Mutating a minibinder against a SnoaL-like domain-containing protein

The target is a bacterial SnoaL-like domain-containing protein: MTSNESPAHRTDHLPAGLDRPEATSTGSMETGEMTAINKSIVQRAMTGLLETGDVEALARMLSDDFRHHRSDVTTTKTEWSAAVRAALVPLAGMQVEIHRILADGDYVVVHSHRRLPDGFAGEASGSAPESGPAIEVVEIWRLRDGLIAEGWEIIEPSARAAADTRWWQVRADGC

The starting binder has 64 residues: MLSEEERLENKYKEWLKNKKERLKELKKIYEERGGKLTEEELEEFKKVKRDYIYAALSGNYEFD

Structure prediction before any mutation:
Amino acid sequence: MTSNESPAHRTDHLPAGLDRPEATSTGSMETGEMTAINKSIVQRAMTGLLETGDVEALARMLSDDFRHHRSDVTTTKTEWSAAVRAALVPLAGMQVEIHRILADGDYVVVHSHRRLPDGFAGEASGSAPESGPAIEVVEIWRLRDGLIAEGWEIIEPSARAAADTRWWQVRADGC
Amino acid sequence: MLSEEERLENKYKEWLKNKKERLKELKKIYEERGGKLTEEELEEFKKVKRDYIYAALSGNYEFD
């Protein structure tokens, strides 16, 4: 299960004449209102997938031309949806702590700390509350017309910085 | 008559399963040797671990 959904701020942009109002626009939303909606969409996509595993519901929140990027790899909506579905069982029980959700214009950025689930790498189920390794993830989502159109994911690249054999040890931490 | 998405999902599931099984094997070796791997085994563990994490979290698969 990839937690890639994981959701205001506004831009006050006045080319002429008006004090930077967030004034009502007939037939379109104010920039700040759209930013808040974009955050909400991303947050709902993330929490919905994490709580339910419903990849079809997630897919309905993606544009038909959705693209997802990690490193130099880009996947289509079909490829990414298949990957999310394939990962549901291995990632079941992953703990996700959202540290920040930021938005600017069409973009929403989510910073999360993720603890991989017990048994993720084939270790025996632990009796302690900690589980597999913890990682940091930054996701960038671009919204278009109320749908998620593009995503980037940056994962802490160096699992190398963790003592690699510690991955299998049970951790008693406060995270 | 599997759809493209279903074929990809099955391919990805098999890949994930195989990598998880290799991690289990390396962990067993590690435990049997009192918490040690050879340099070759450690490098393999690092690579398999990284590839497995990236595939599961980002859908970025490196097929052999």

Every structure and outcome here comes from prediction, and none has been measured.

What happens to affinity for the target when p.Ala56Pro is introduced into the binder? Predicted affinity falls sharply. Ala56, in the binder's second helix, rests against the target's Leu91 and Phe120. Proline keeps those neighbours and adds the target's Ala87, but the binder's Lys20 loses its hydrogen bond to the target backbone at Gly119. Proline cannot donate a helical hydrogen bond, so it may distort the helix. The starting binder remains the template, meaning the best design so far, from which each candidate is made.

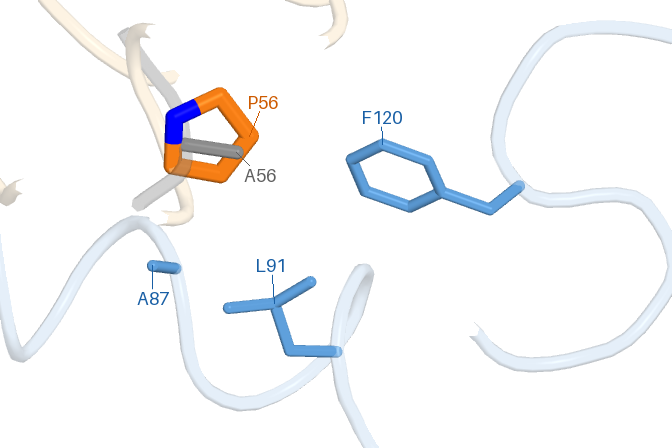
The p.Ala56Pro site, with the old side chain in gray, the new one in orange, and target residues Ala87, Leu91 and Phe120 in blue. Throughout, dashed lines are the polar contacts of just the one model drawn; a bond that most other predictions lack is treated as absent in the text.

Does the p.Ser58Asp candidate bind the target less well than the template? Yes, it is predicted to bind less well, and serine stays. Ser58, late in the binder's second helix, lies against the target's Arg70 and hydrogen-bonds to its Glu153. Aspartate still touches the arginine but gives up the hydrogen bond and sets a negative charge beside the glutamate. Repulsion between the acids is a likely cause.

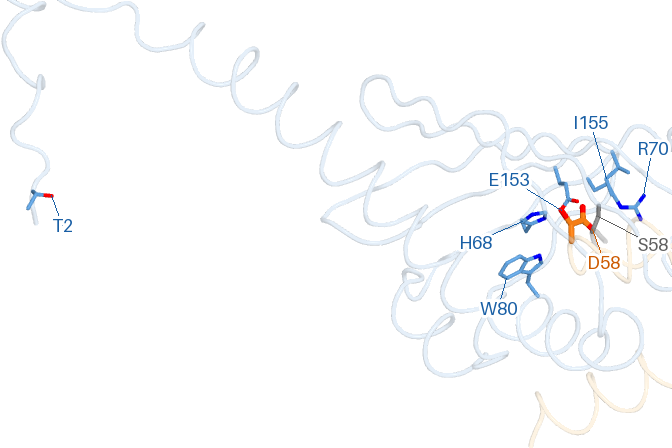
The p.Ser58Asp site, with target residues including His68, Arg70, Glu153 and Ile155.

Does p.Leu57Phe help or harm binding? It harms predicted binding and is dropped. Leu57, on the binder's second helix, sits in a hydrophobic patch formed by the target's Leu91, Met94, Leu116, Ile135 and Ile155. Phenylalanine touches all of these and the target's Arg114 too, so lost contacts do not explain the result. A flat, rigid ring may fit the patch less comfortably than leucine.

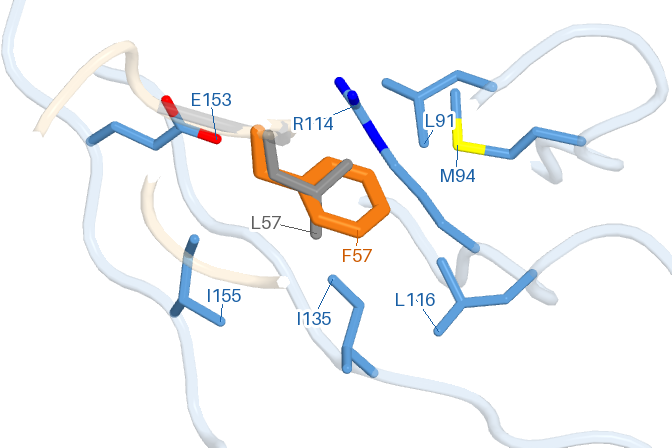
The p.Leu57Phe mutation among target residues including Leu91, Met94, Arg114, Leu116, Ile135 and Ile155.

What happens to affinity when p.Phe45His is introduced? Computed affinity holds about steady, and the template is unchanged. Phe45, in the binder's second helix, leans on the target's Trp167 and Trp168, whereas the smaller, more polar histidine reaches only Trp168. Contact with the other tryptophan appears to matter little.

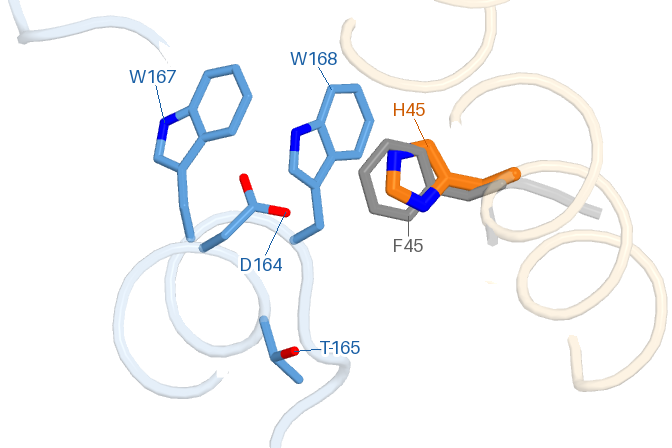
The p.Phe45His mutation beside the target's Asp164, Thr165, Trp167 and Trp168.

Does the p.Asn60Glu candidate bind less well than the template? No, it is predicted to bind better, and it becomes the new template. Asn60, in the loop after the binder's second helix, touches the target's Arg70 and Val73. Glutamate preserves these contacts and forms a salt bridge with the arginine, which probably accounts for much of the gain. The binder's Tyr54 also acquires a hydrogen bond to that arginine and a contact with the target's Pro157, although the binder's Glu5 now lies near the like-charged Glu56 of the target.

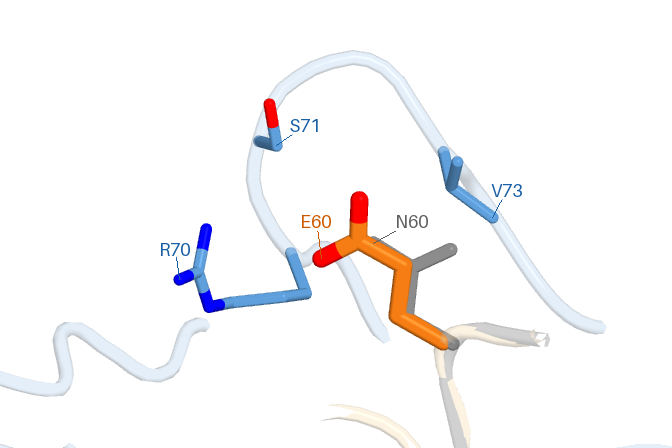
The p.Asn60Glu mutation with the target's Arg70, Ser71 and Val73.

Is p.Ser58Gly a help or a hindrance? It helps predicted binding, and it joins p.Asn60Glu in the template. Before this mutation, the binder's Ser58 presses against the target's Arg70 and Glu153, by now without its earlier hydrogen bond. Glycine only grazes these residues and the target's His68 and Ile155. Elsewhere, the binder's Lys20 and Lys49 gain contacts with the target's Ala121 and Trp168, respectively, while its Leu57 leaves the target's Ile155. Glycine usually costs a helix some stability, so the gain suggests a cramped spot where having no side chain lets the surfaces settle together.

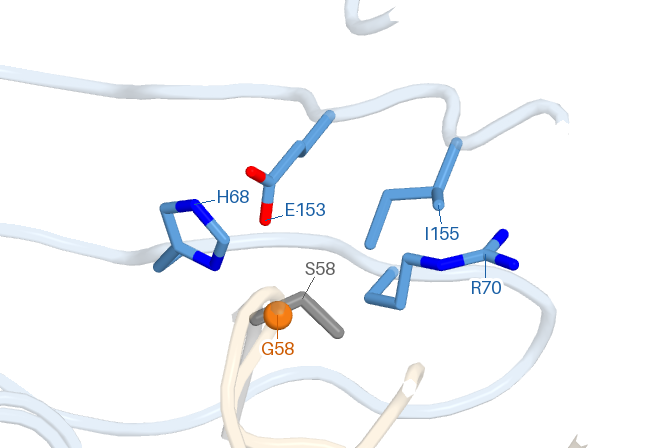
The p.Ser58Gly mutation with the target's His68, Arg70, Glu153 and Ile155.

How does affinity respond to p.Tyr30Arg? Modelled affinity falls steeply, so tyrosine stays. In the template, Tyr30 of the binder's first helix lies against the target's Val170. Arginine finds no stable partner, and the binder shifts, its Lys20 losing touch with the target's Ala121 and Gly122. A flexible, charged chain is probably a poor substitute for a ring against the nonpolar valine.

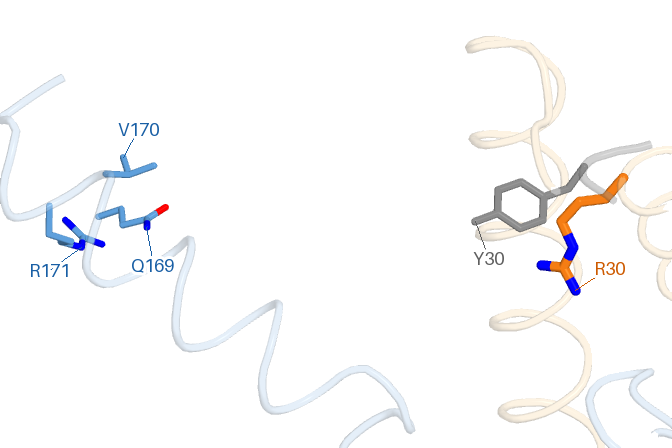
The p.Tyr30Arg mutation near the target's Gln169, Val170 and Arg171.

Does the p.Lys20Thr candidate bind less well than the template? Yes, far less well in the prediction, and it is set aside. From the binder's first helix, Lys20 reaches a target loop, hydrogen-bonding to the backbone of Gly119 and lying along Ala121 and Gly122. Threonine makes no lasting contact, presumably because it is too short. The binder changes position, and its Tyr52, Tyr54 and Glu60 lose their hydrogen bonds to the target as well.

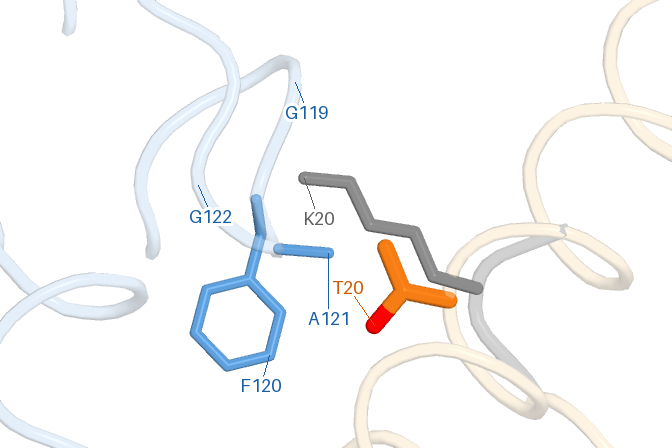
The p.Lys20Thr mutation beside the target's Gly119, Phe120, Ala121 and Gly122.

Does p.Tyr61Ile help or harm the binder? It harms predicted binding badly and is not kept. Tyr61, in the binder's closing loop, only brushes the target's Ala83 and Ala86, and isoleucine has no consistent contact. Farther away, the target's Trp168 trades the binder's Lys49 for the binder's Tyr30. These modest changes do not explain so large a loss.

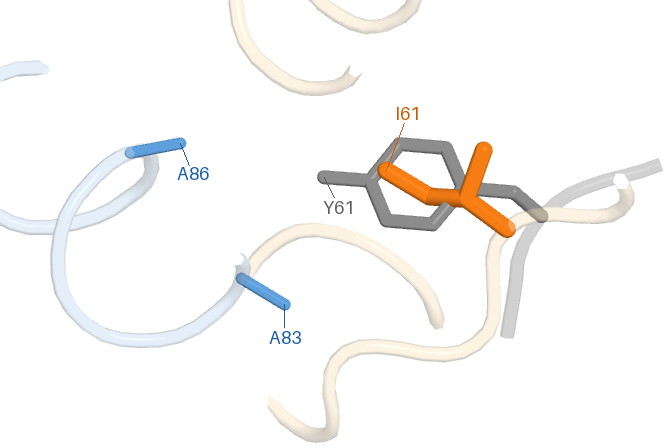
The p.Tyr61Ile mutation with the target's Ala83 and Ala86.

What happens to affinity with p.Glu5Arg? It is predicted to fall a long way, and glutamate stays. Glu5, early in the binder's first helix, touches the target's Thr78 and Ala82 and forms a salt bridge with its Arg85. The candidate cannot be placed reliably on the target, so its contacts are unknown. A reasonable inference is that reversing the charge turns attraction to the target's arginine into repulsion.

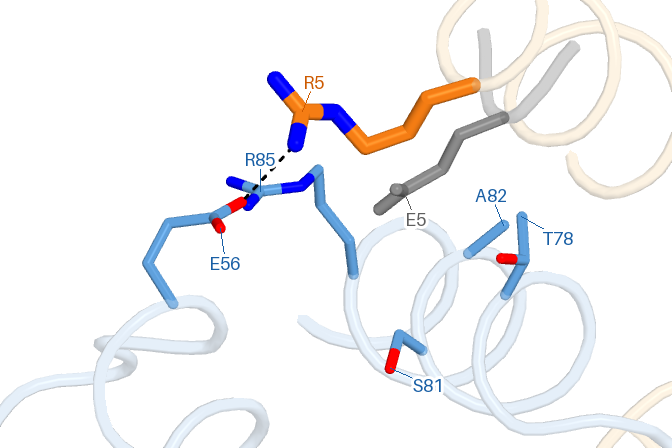
The p.Glu5Arg mutation with the target's Glu56, Thr78, Ser81, Ala82 and Arg85.

Is the p.Lys13Leu candidate a weaker binder than the template? Yes, it is expected to be much weaker, and it is discarded. Lys13, on the binder's first helix, rests on the target's Ala86. With leucine there, no trustworthy arrangement of the complex emerges. Leucine could in principle sit against an alanine too, so the original contact leaves this result unexplained.

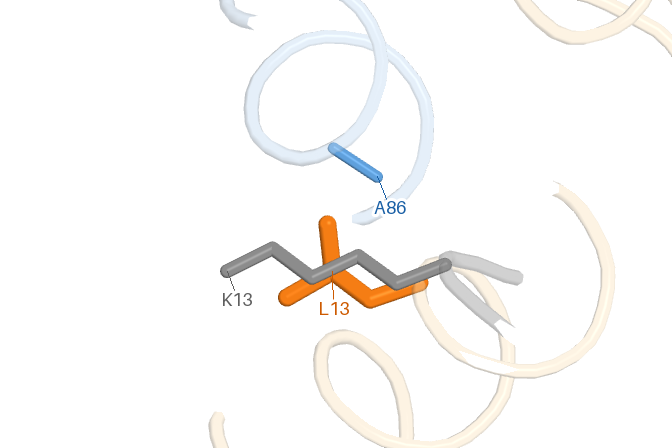
The p.Lys13Leu mutation beside the target's Ala86.

Put plainly, does p.Tyr54Asp help or harm? It harms modelled binding, so the template keeps tyrosine. Tyr54, in the binder's second helix, hydrogen-bonds to the target's Arg70 and lies across that residue and the target's Ile155 and Pro157. Aspartate instead forms a salt bridge with the arginine and touches the target's Ala159, while the binder's Ala56 parts from the target's Leu91. The new charge pair apparently cannot repay the loss of the ring's broad packing.

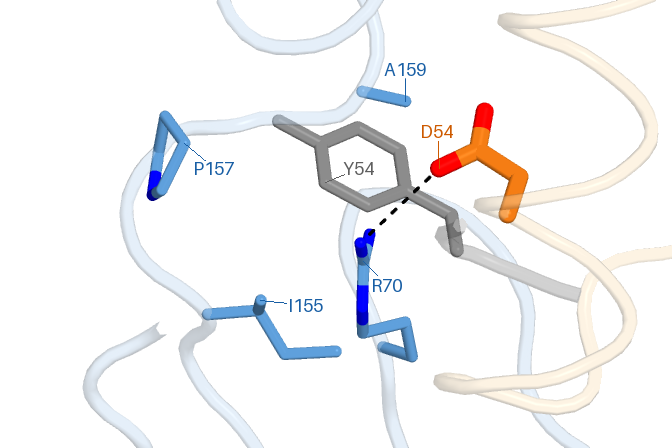
The p.Tyr54Asp mutation with the target's Arg70, Ile155, Pro157 and Ala159.

What does p.Glu60Trp do to affinity? Computed affinity drops sharply, and glutamate is retained. In the current template, the binder's loop residue Glu60 touches the target's Val73, forms a salt bridge with its Arg70 and hydrogen-bonds to its Ser71. Tryptophan merely leans on the arginine, which also loses its hydrogen bond with the binder's Tyr54. Since asparagine and tryptophan both trail glutamate, a well-placed negative charge seems to be what counts here.

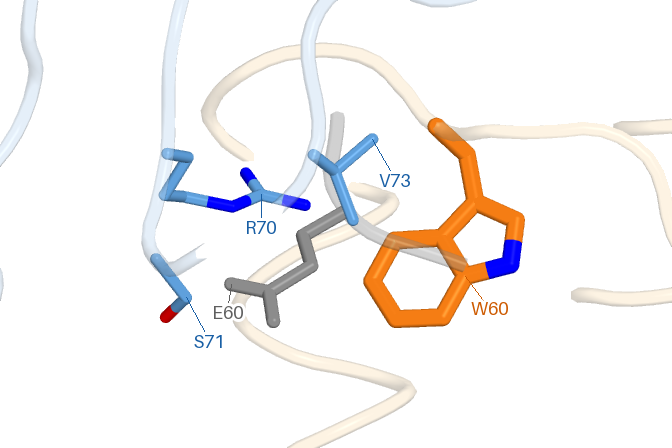
The p.Glu60Trp mutation with the target's Arg70, Ser71 and Val73.

Does the p.Gly58Lys candidate bind less well than the template? Yes, predicted binding is far poorer, and glycine stays. The binder's Gly58 makes only glancing contact with the target's His68, Arg70, Glu153 and Ile155, and the lysine candidate yields no dependable bound structure. Lysine might in principle pair with the glutamate, but it would also bring bulk and positive charge near the arginine. Serine, aspartate and lysine all fare worse than glycine, which points to a shortage of room.

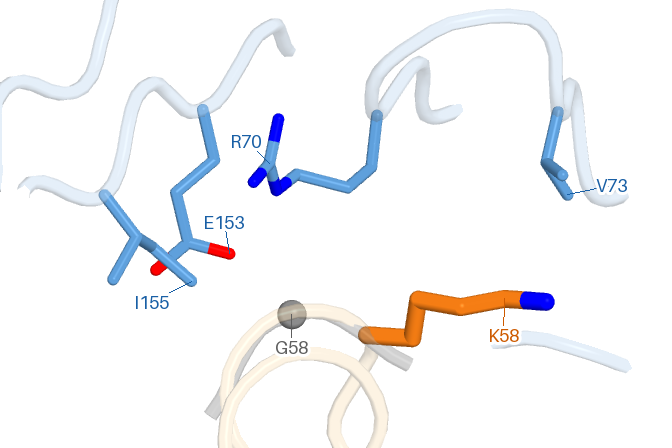
The p.Gly58Lys candidate laid onto the template's pose, with the target's Arg70, Val73, Glu153 and Ile155.

Does binding gain or suffer from p.Leu8Phe? It suffers greatly in the prediction, and the mutation is dropped. Leu8, on the binder's first helix, lies against Glu79 in a target helix. With phenylalanine, the binder's placement is too uncertain to reveal contacts. The larger ring may not fit between the helices.

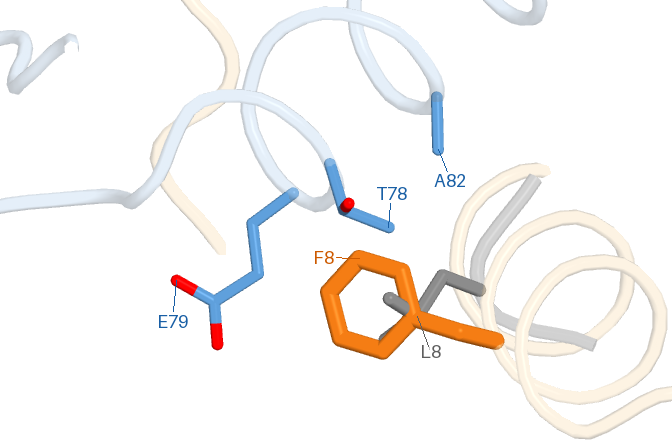
The p.Leu8Phe mutation with the target's Thr78, Glu79 and Ala82.

What happens to affinity when p.Lys49Met is introduced? Predicted affinity falls heavily, so lysine stays. Lys49, in the binder's second helix, lies against the target's Trp168, and the methionine candidate finds no convincing position on the target. Methionine is similarly long but uncharged, which suggests that the charge matters. Lysine can interact favorably with aromatic rings, and in the starting binder this one forms a salt bridge with the target's Asp164.

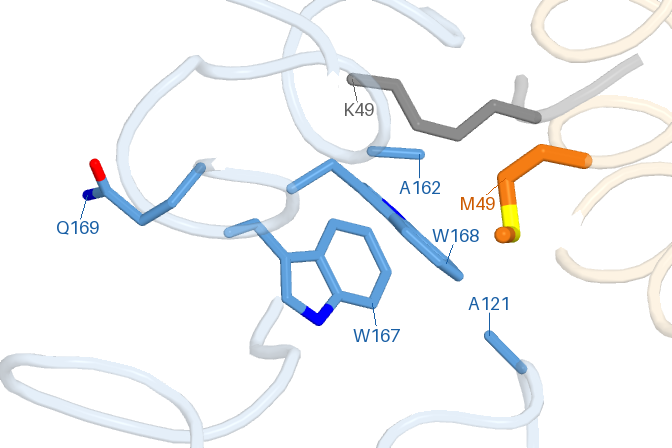
The p.Lys49Met mutation with the target's Ala121, Ala162, Trp167, Trp168 and Gln169.

Does the p.Phe45Trp candidate bind less well than the template? No, it is predicted to bind about as well, and the template stands. The binder's Phe45 now touches the target's Trp168 and Val170. Tryptophan holds no persistent contact, and the binder's Tyr54 loses its hydrogen bond to the target's Arg70. Together with the histidine result, this suggests that the packing at position 45 contributes little.

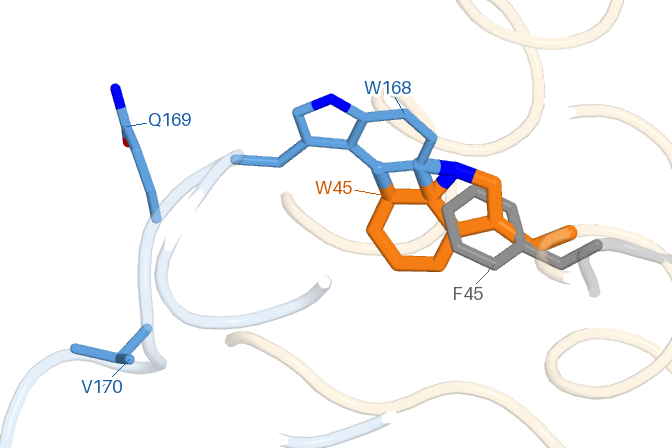
The p.Phe45Trp mutation near the target's Trp168, Gln169 and Val170.

Does p.Leu23Val help or harm binding? It harms computed binding severely and is not adopted. Leu23, on the binder's first helix, sits against the target's Ala121, whereas valine only skims that residue and the target's Trp167. The binder's nearby Lys20 also loses its hydrogen bond to the target's Gly119 and its contact with the target's Gly122. Valine is shorter and less suited to a helix, and it may loosen the hold on this whole target loop.

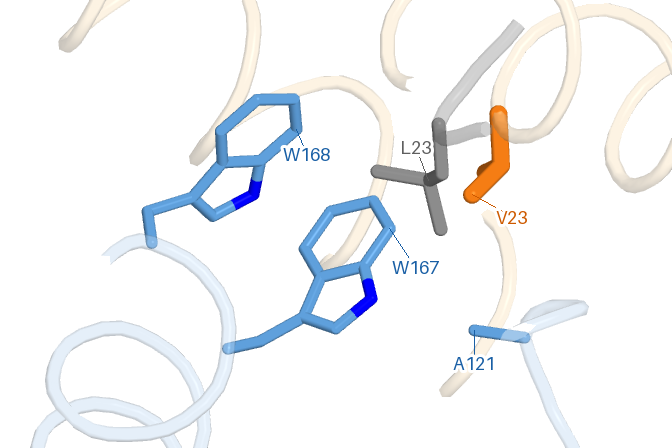
The p.Leu23Val mutation with the target's Ala121, Trp167 and Trp168.

Which design has the best predicted binding overall? It is the one carrying p.Ser58Gly/p.Asn60Glu: MLSEEERLENKYKEWLKNKKERLKELKKIYEERGGKLTEEELEEFKKVKRDYIYAALGGEYEFD

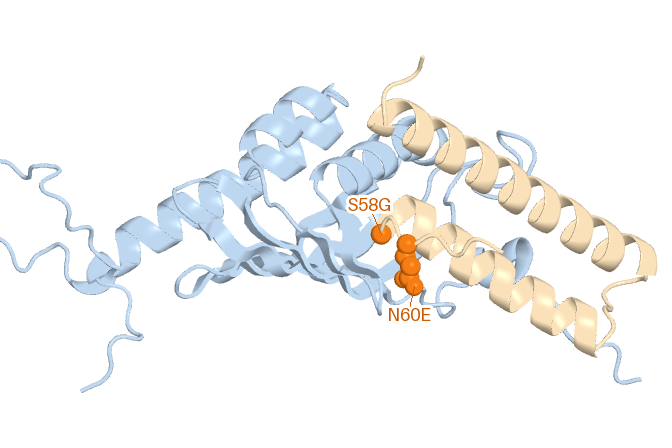
The whole final complex, with the target in pale blue, the binder in pale orange and the p.Ser58Gly/p.Asn60Glu changes as orange spheres.

What does this target want from a binder? Around the target's Arg70, the predictions favor a binder with glutamate at 60 for a salt bridge, tyrosine at 54 for broad packing, and glycine at 58, where space seems tight. Against the hydrophobic surface around the target's Leu91, they favor alanine at binder position 56 and leucine at 57. The target loop from Gly119 to Gly122 is best met by the binder's long Lys20 and Leu23, with its unmutated Tyr52 adding a hydrogen bond to the backbone. The target helix bearing Arg85 suits the binder's acidic Glu5, along with Leu8 and Lys13, while the target's Trp168 and Val170 suit the binder's positive Lys49 and aromatic Tyr30.

And what should a binder avoid? The predictions go against proline at 56, either charge at 58, bulky rings at 8, 57 and 60, shorter side chains at 20, 23 and 54, and arginine at 5 or 30. They also disfavor nonpolar replacements for the lysines at 13 and 49, and isoleucine at 61, even though the tyrosine there scarcely meets the target.